User: What surface does this minibinder cover on its target, a MarR family transcriptional regulator from Alphaproteobacteria?

Target: MMNTVTSLMAESPEHLSPIGAGVLVAAHFGVSSDSRSFASKLGVAHALVLRECVTLAEEHQLISLENREERSQRLFYSLTAQGHDLLAKVH

Starting binder: SSELAREIRKRLKKVGKKSPKKYRRYVKYFRIFQKLQARAAEGKVSPEIVRGFGELLLEPLAQAENDDDDDN

Predicted complex (target, then binder):
Amino acid sequence: MMNTVTSLMAESPEHLSPIGAGVLVAAHFGVSSDSRSFASKLGVAHALVLRECVTLAEEHQLISLENREERSQRLFYSLTAQGHDLLAKVH
Amino acid sequence: SSELAREIRKRLKKVGKKSPKKYRRYVKYFRIFQKLQARAAEGKVSPEIVRGFGELLLEPLAQAENDDDDDN
């Protein structure tokens, strides 16, 4: 669902895909902090989750990539300070 | 938005007919979505993140409605 009026409010660091937003939310609320658990719990293809995790880390610096299992490609991550700020702003 | 919340509830009802286990899981995610809506209304989280999470829930709920996953 695309809403063109809403796009006028978007700024680059907060312009996230649904999967990207979900990864941050799931990490924040303790639902999941690895790509395979997230993919399984949210019903999303693991390859798509991996791509979004890399984007979140490399383009947005919202998560930190910690460990990757070589065979499964399971990727462990945690929120950065910037990632935490997006989900629990302190005024 | 209320439109997105209504669509998620609609899909949840359909999932509940096929899988009580998936229903209980996605109700938990819907409650997280509602918490995020409240935080956004207070200016504590970007509305774009709330929308993205809500949109994320729609696709797997639609898939659970139409496709039965095999636990092989």

Expert: It covers a largely hydrophobic patch of helices and adjoining loops. All structures and binding effects here are inferred by computation, not observed.

From the binder's second helix, Y29 lies against target V31, K41 and L42, while I32 and L36 meet target F29. From its third helix, I49 rests on target L86 and L87, F53 on target G22 and V25, and L56 on target P18, I19 and L42. Each round modifies the best design so far, called the reference.

User: The first round makes Y29L, K44N and I49K. For binding, is that an upgrade or a downgrade?

Expert: A large predicted downgrade, with no reliable placement on the target. In the reference, binder Y29 and I49 cover hydrophobic side chains, and K44 forms a backbone hydrogen bond with target K89. Burying a lysine against the target's leucines is plausibly costly, though the substitutions cannot be judged separately.

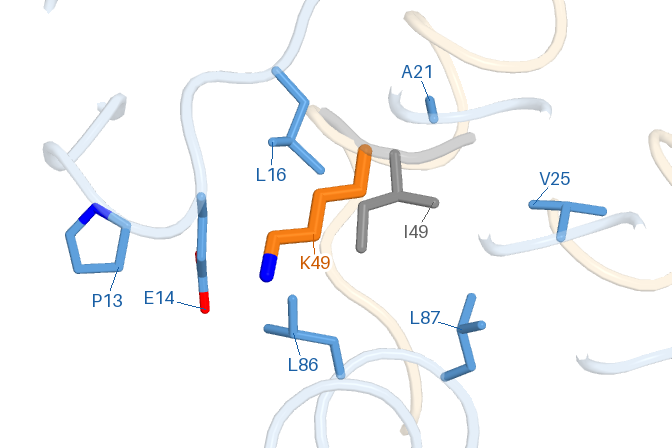
I49K is overlaid on the reference pose near target L86 and L87, with the old side chain gray, the new one orange and target residues blue. These views use one predicted model apiece and draw its polar contacts as dashes; the description keeps to bonds found in a majority of the models.

User: Explain whether I49L with L56F gains or loses affinity.

Expert: It loses a great deal of predicted affinity. Both side chains reach further: binder L49 adds target A21, L24 and V25, and F56 adds target G22, F38 and V44. However, binder R39 lets go of target H28, F29 and L87, while binder K35 settles against that phenylalanine. The extra packing may come at the expense of fit elsewhere.

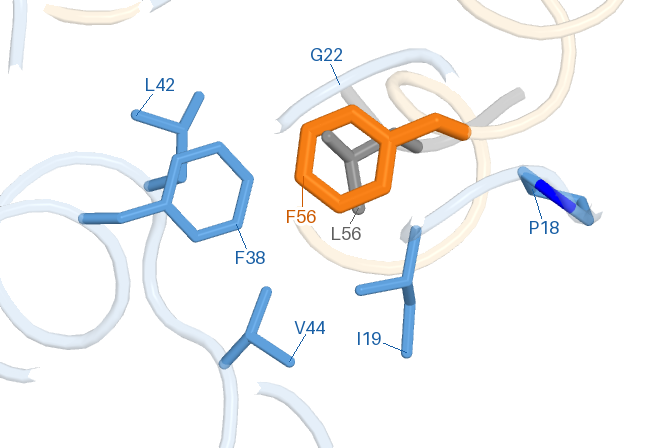
L56F is shown among target P18, I19, G22, F38, L42 and V44.

User: Is R39I a gain or a loss, in your view?

Expert: Seemingly a heavy loss, with no dependable complex predicted. The binder's arginine lies against target F29 and hydrogen-bonds to target H28 and the L87 backbone. Isoleucine cannot make those bonds, and its branched shape may also fit poorly.

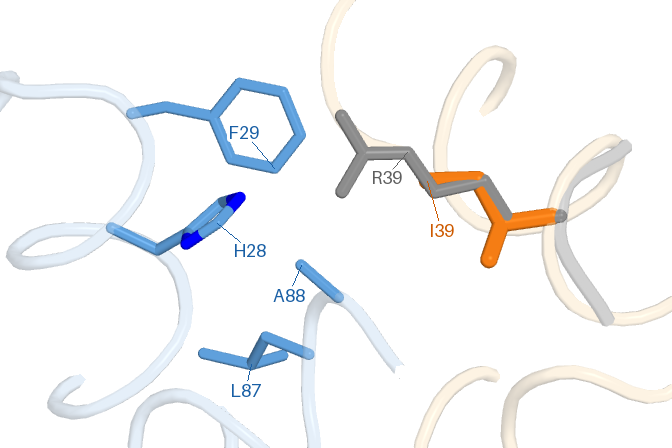
R39I is overlaid on the reference pose near target H28, F29 and L87.

User: Do R25F, L36M and I49N make an upgrade or a downgrade?

Expert: A steep computed downgrade, leaving the binding mode uncertain. In the reference, binder R25 leans on target K41, and L36 on target V25 and F29. Asparagine at binder position 49 brings a polar amide to a leucine patch, one possible cause among the three.

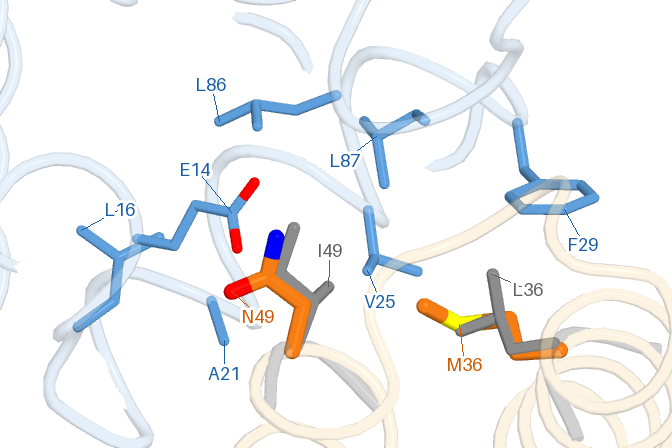
I49N and L36M are overlaid on the reference pose near target V25, F29 and L87.

User: Does Q37E with E48H gain or lose affinity?

Expert: It gains predicted affinity and becomes the reference. Binder position 37 has no lasting target contact before or after, while H48 sits against target E14, as the glutamate does. Removing a negative charge beside another could relieve repulsion, but Q37E may contribute too.

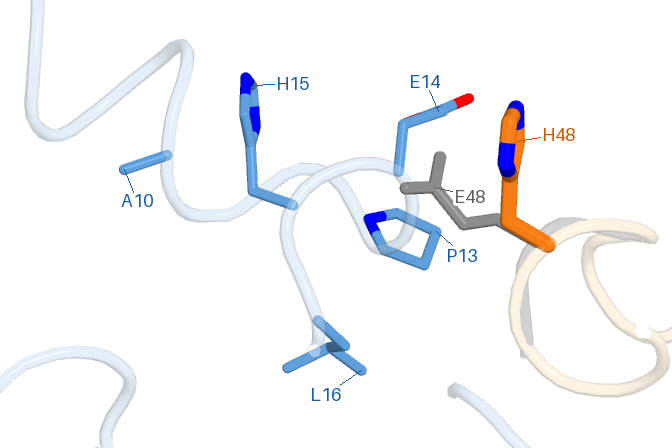
E48H is shown beside target P13 and E14.

User: Are Y29M, K44E and I49Y together a gain or a loss?

Expert: Seemingly a major loss, and the prediction finds no convincing arrangement. Binder I49 nestles against target P13, L86 and L87, where tyrosine may be too bulky. The binder also gives up its ring against target V31 and reverses a charge near target K89, so the cause stays open.

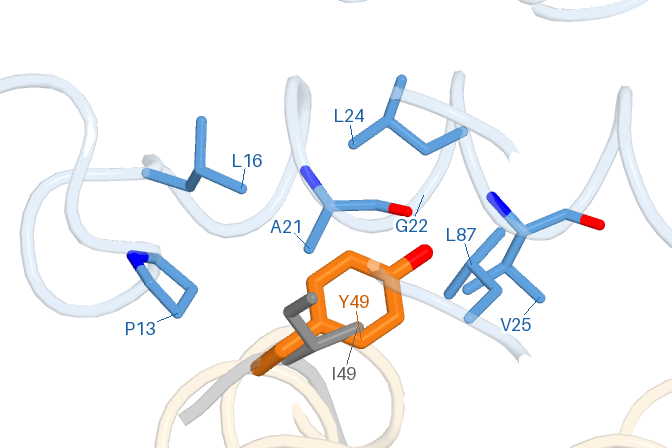
I49Y is overlaid on the reference pose near target P13, V25 and L87.

User: Is R25W alone an upgrade or a downgrade?

Expert: A severe predicted downgrade, with no trustworthy bound structure. Binder R25 only grazes target S40 and K41, so its contacts do not explain an effect this large.

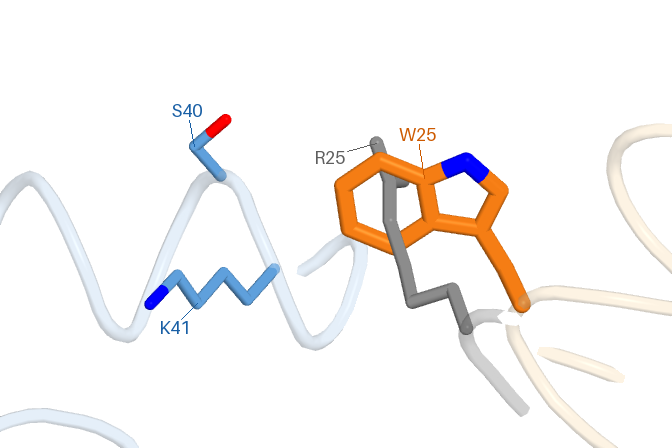
R25W is shown beside target S40 and K41.

User: Explain whether I49S gains or loses affinity.

Expert: It loses much of its computed affinity, and its placement becomes uncertain. Small, polar serine probably cannot replace the isoleucine's packing against target P13, L86 and L87. This substitution comes alone, so it points directly to binder position 49.

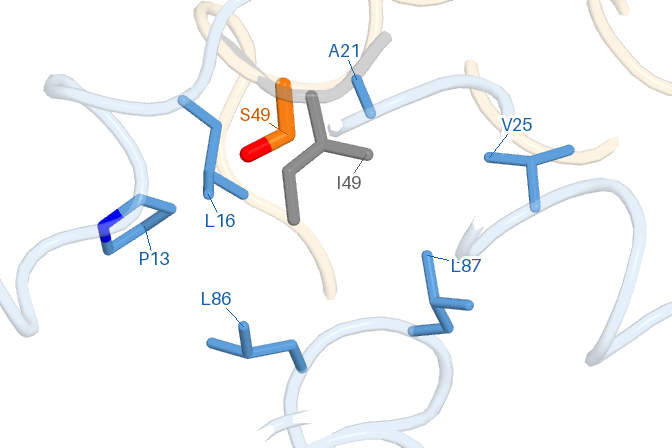
I49S is overlaid on the reference pose near target P13, L86 and L87.

User: Would you call I32Y with H48F a gain or a loss?

Expert: Seemingly a large loss, without a settled complex in the prediction. Binder I32 meets target F29, where tyrosine might crowd the interface. Phenylalanine at binder position 48 offers no polar group to target E14. Either could be responsible.

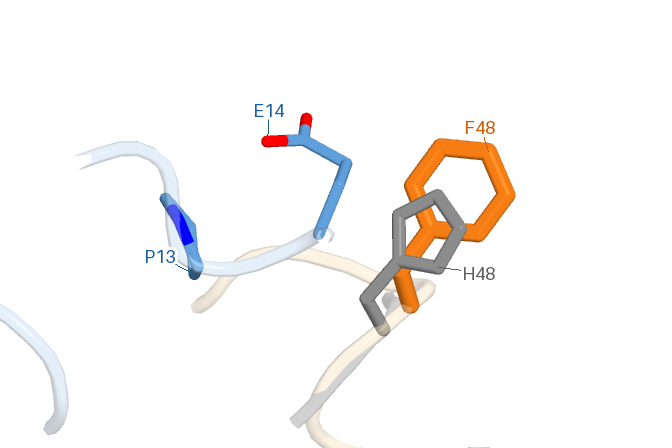
H48F is overlaid on the reference pose beside target P13 and E14.

User: For binding, is P60S an upgrade or a downgrade?

Expert: A predicted upgrade, and it is carried forward. Serine keeps the proline's contact with target L42 and adds a hydrogen bond to that residue's backbone. This bond may explain the gain. Replacing proline could also steady the binder's third helix by restoring a backbone NH.

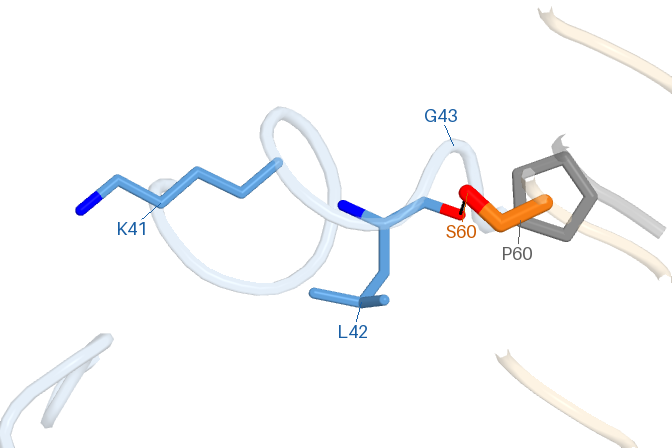
P60S is shown beside target K41, L42 and G43.

User: Does the variant with R39A, K44R and A62R gain or lose affinity?

Expert: It gains modelled affinity, and all three substitutions enter the reference. Binder A39 gives up the arginine's hydrogen bonds and touches target V90. In the binder's loop, R44 turns a glancing contact into packing against target K89 and a hydrogen bond to its backbone. Binder position 62 still has no steady partner.

Nearby, binder L36 and V45 leave target F29 and L87, respectively, for V90, while binder K35 bonds to the backbone of target H91. The small alanine may make room for the target's C-terminal tail, although no variant isolates it.

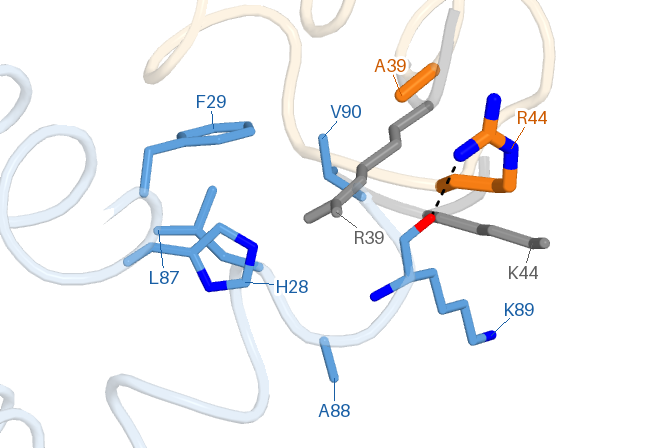
K44R and R39A are shown near target H28, F29, K89 and V90.

User: Are Y26Q, K35L and S46W a gain or a loss?

Expert: Seemingly a substantial loss, with no clear binding mode computed. Leucine cannot reproduce the bond from binder K35 to target H91. Binder Y26 only brushes target K41 and L42, as S46 does target P13, though a bulky tryptophan might disturb the binder's loop.

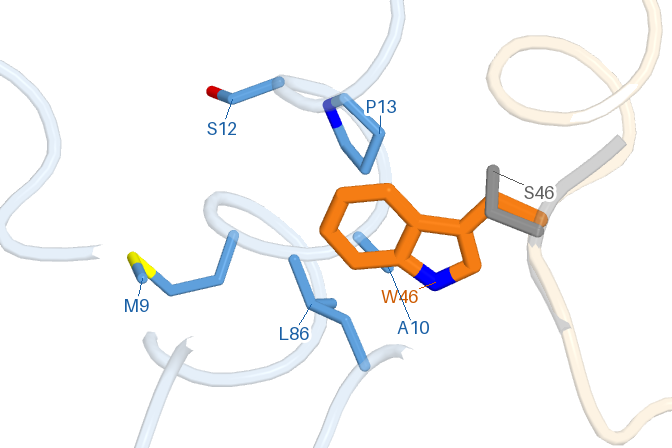
S46W is overlaid on the reference pose near target M9, P13 and L86.

User: Is R25I with F53G an upgrade or a downgrade?

Expert: A sharp predicted downgrade that leaves the binder's position unresolved. Binder R25 hardly reaches target K41, whereas F53 covers target V25. Glycine removes that cover and tends to loosen helices, making it a plausible cause, but R25W shows that position 25 can matter too.

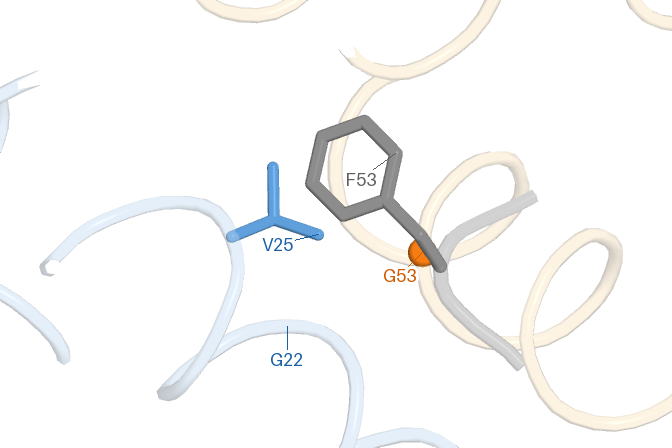
F53G is shown beside target G22 and V25.

User: Explain whether combining Y29F, K35N and L56F gains or loses affinity.

Expert: It loses predicted affinity. Without its hydroxyl, the binder's ring at 29 keeps target V31 and L42 but drops K41. Binder N35 only skims target V90 and H91, lacking the lysine's hydrogen bond. Binder F56 again adds target G22, F38 and V44, and again the broader contact accompanies a poorer design.

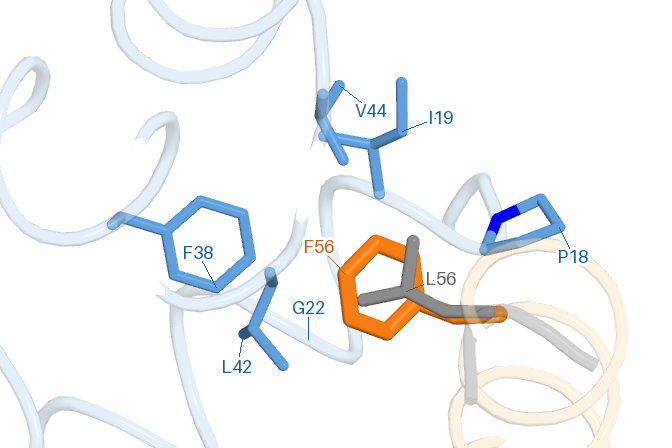
L56F is shown with target P18, I19, G22, F38, L42 and V44.

User: In your view, are K35Y, A39K and E55R a gain or a loss?

Expert: Seemingly a big loss in computed binding. Binder position 35 trades its bond to target H91 for contact with target F29, which binder L36 also rejoins. Binder K39 loses the alanine's contact with target V90, and R44 no longer bonds to target K89. Binder position 55 stays on target P18. Together, these changes suggest a loosened hold on the target's tail.

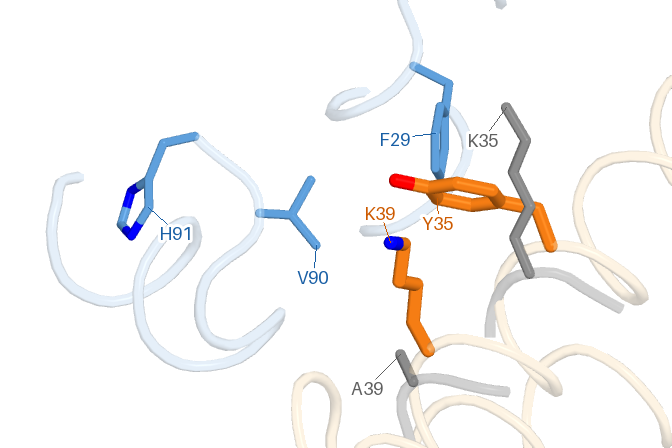
K35Y and A39K are shown near target F29, V90 and H91.

User: Is F53Y with L56E an upgrade or a downgrade?

Expert: A large expected downgrade, with no credible placement. Binder L56 sits among target P18, I19 and L42, where glutamate would probably shed water without finding a charge partner. F53Y also brings a hydroxyl toward the target's nonpolar V25.

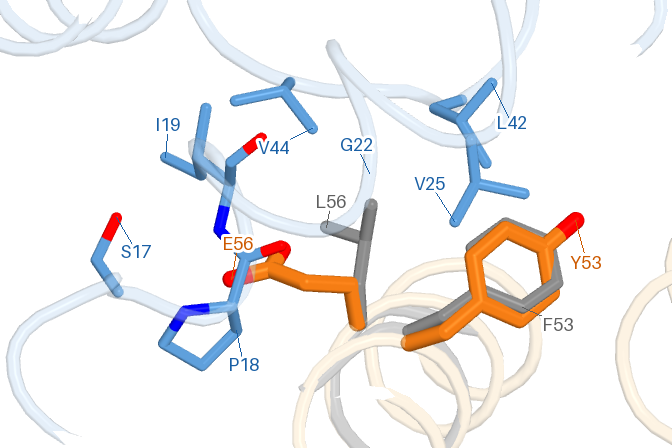
L56E and F53Y are overlaid on the reference pose near target P18, I19, V25 and L42.

User: Does the variant with I32F, F53V and E55I gain or lose affinity?

Expert: It loses predicted affinity by a wide margin, and no reliable complex emerges. The binder gains bulk against target F29, loses it against target V25, and sheds a charge beside target P18. A poorer match of shapes is plausible, even though every new side chain is hydrophobic.

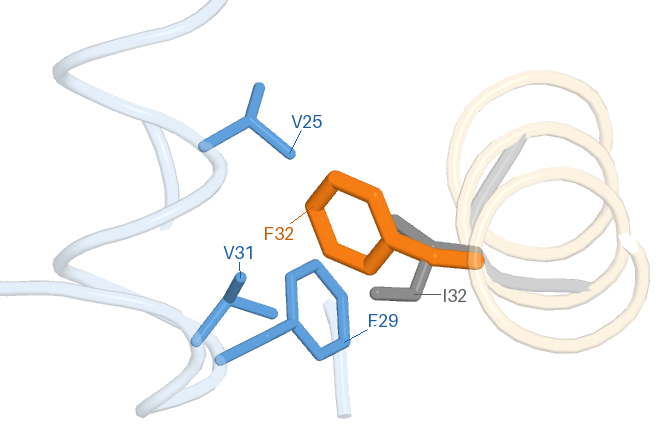
I32F is overlaid on the reference pose near target V25, F29 and V31.

User: Which design comes out best, and what does this target want from a binder?

Expert: The best carries Q37E, R39A, K44R, E48H, P60S and A62R. It is predicted to bind far better than the start, with a confidently modelled interface.

Final binder: SSELAREIRKRLKKVGKKSPKKYRRYVKYFRIFQKLEAAAAEGRVSPHIVRGFGELLLESLRQAENDDDDDN

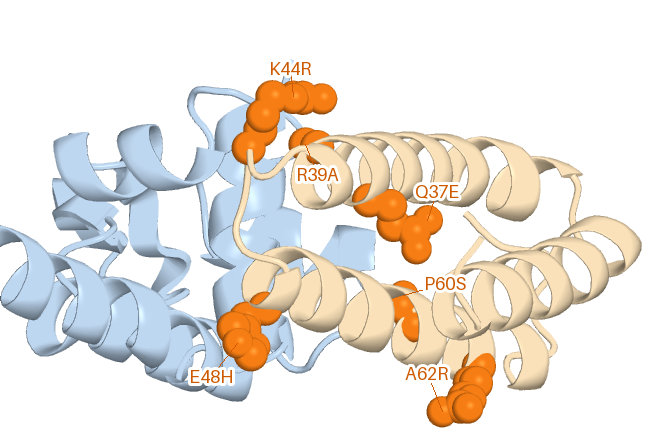
The final complex shows the target in pale blue and the binder in pale orange, with side chains changed from the start as orange spheres.

The predictions favor a closely fitted hydrophobic core on the binder: tyrosine at 29 against target V31, K41 and L42, isoleucine at 32 against target F29, leucine at 36 and phenylalanine at 53 against target V25, isoleucine at 49 against target L86, and leucine at 56 against target P18, I19 and L42. The evidence is most direct at 49, since the others change only in combinations.

Around that core, they favor polar side chains that reach the target's backbone: binder K35 to target H91, R44 to target K89, and S60 to target L42. Alanine at 39 beside target V90 and histidine at 48 beside target E14 both belong to improved combinations.

They disfavor serine at binder position 49, tryptophan at 25 and isoleucine at 39, each tested alone. The combinations also argue against putting charge into the core, resizing its side chains, or treating extra contacts as proof of a better fit.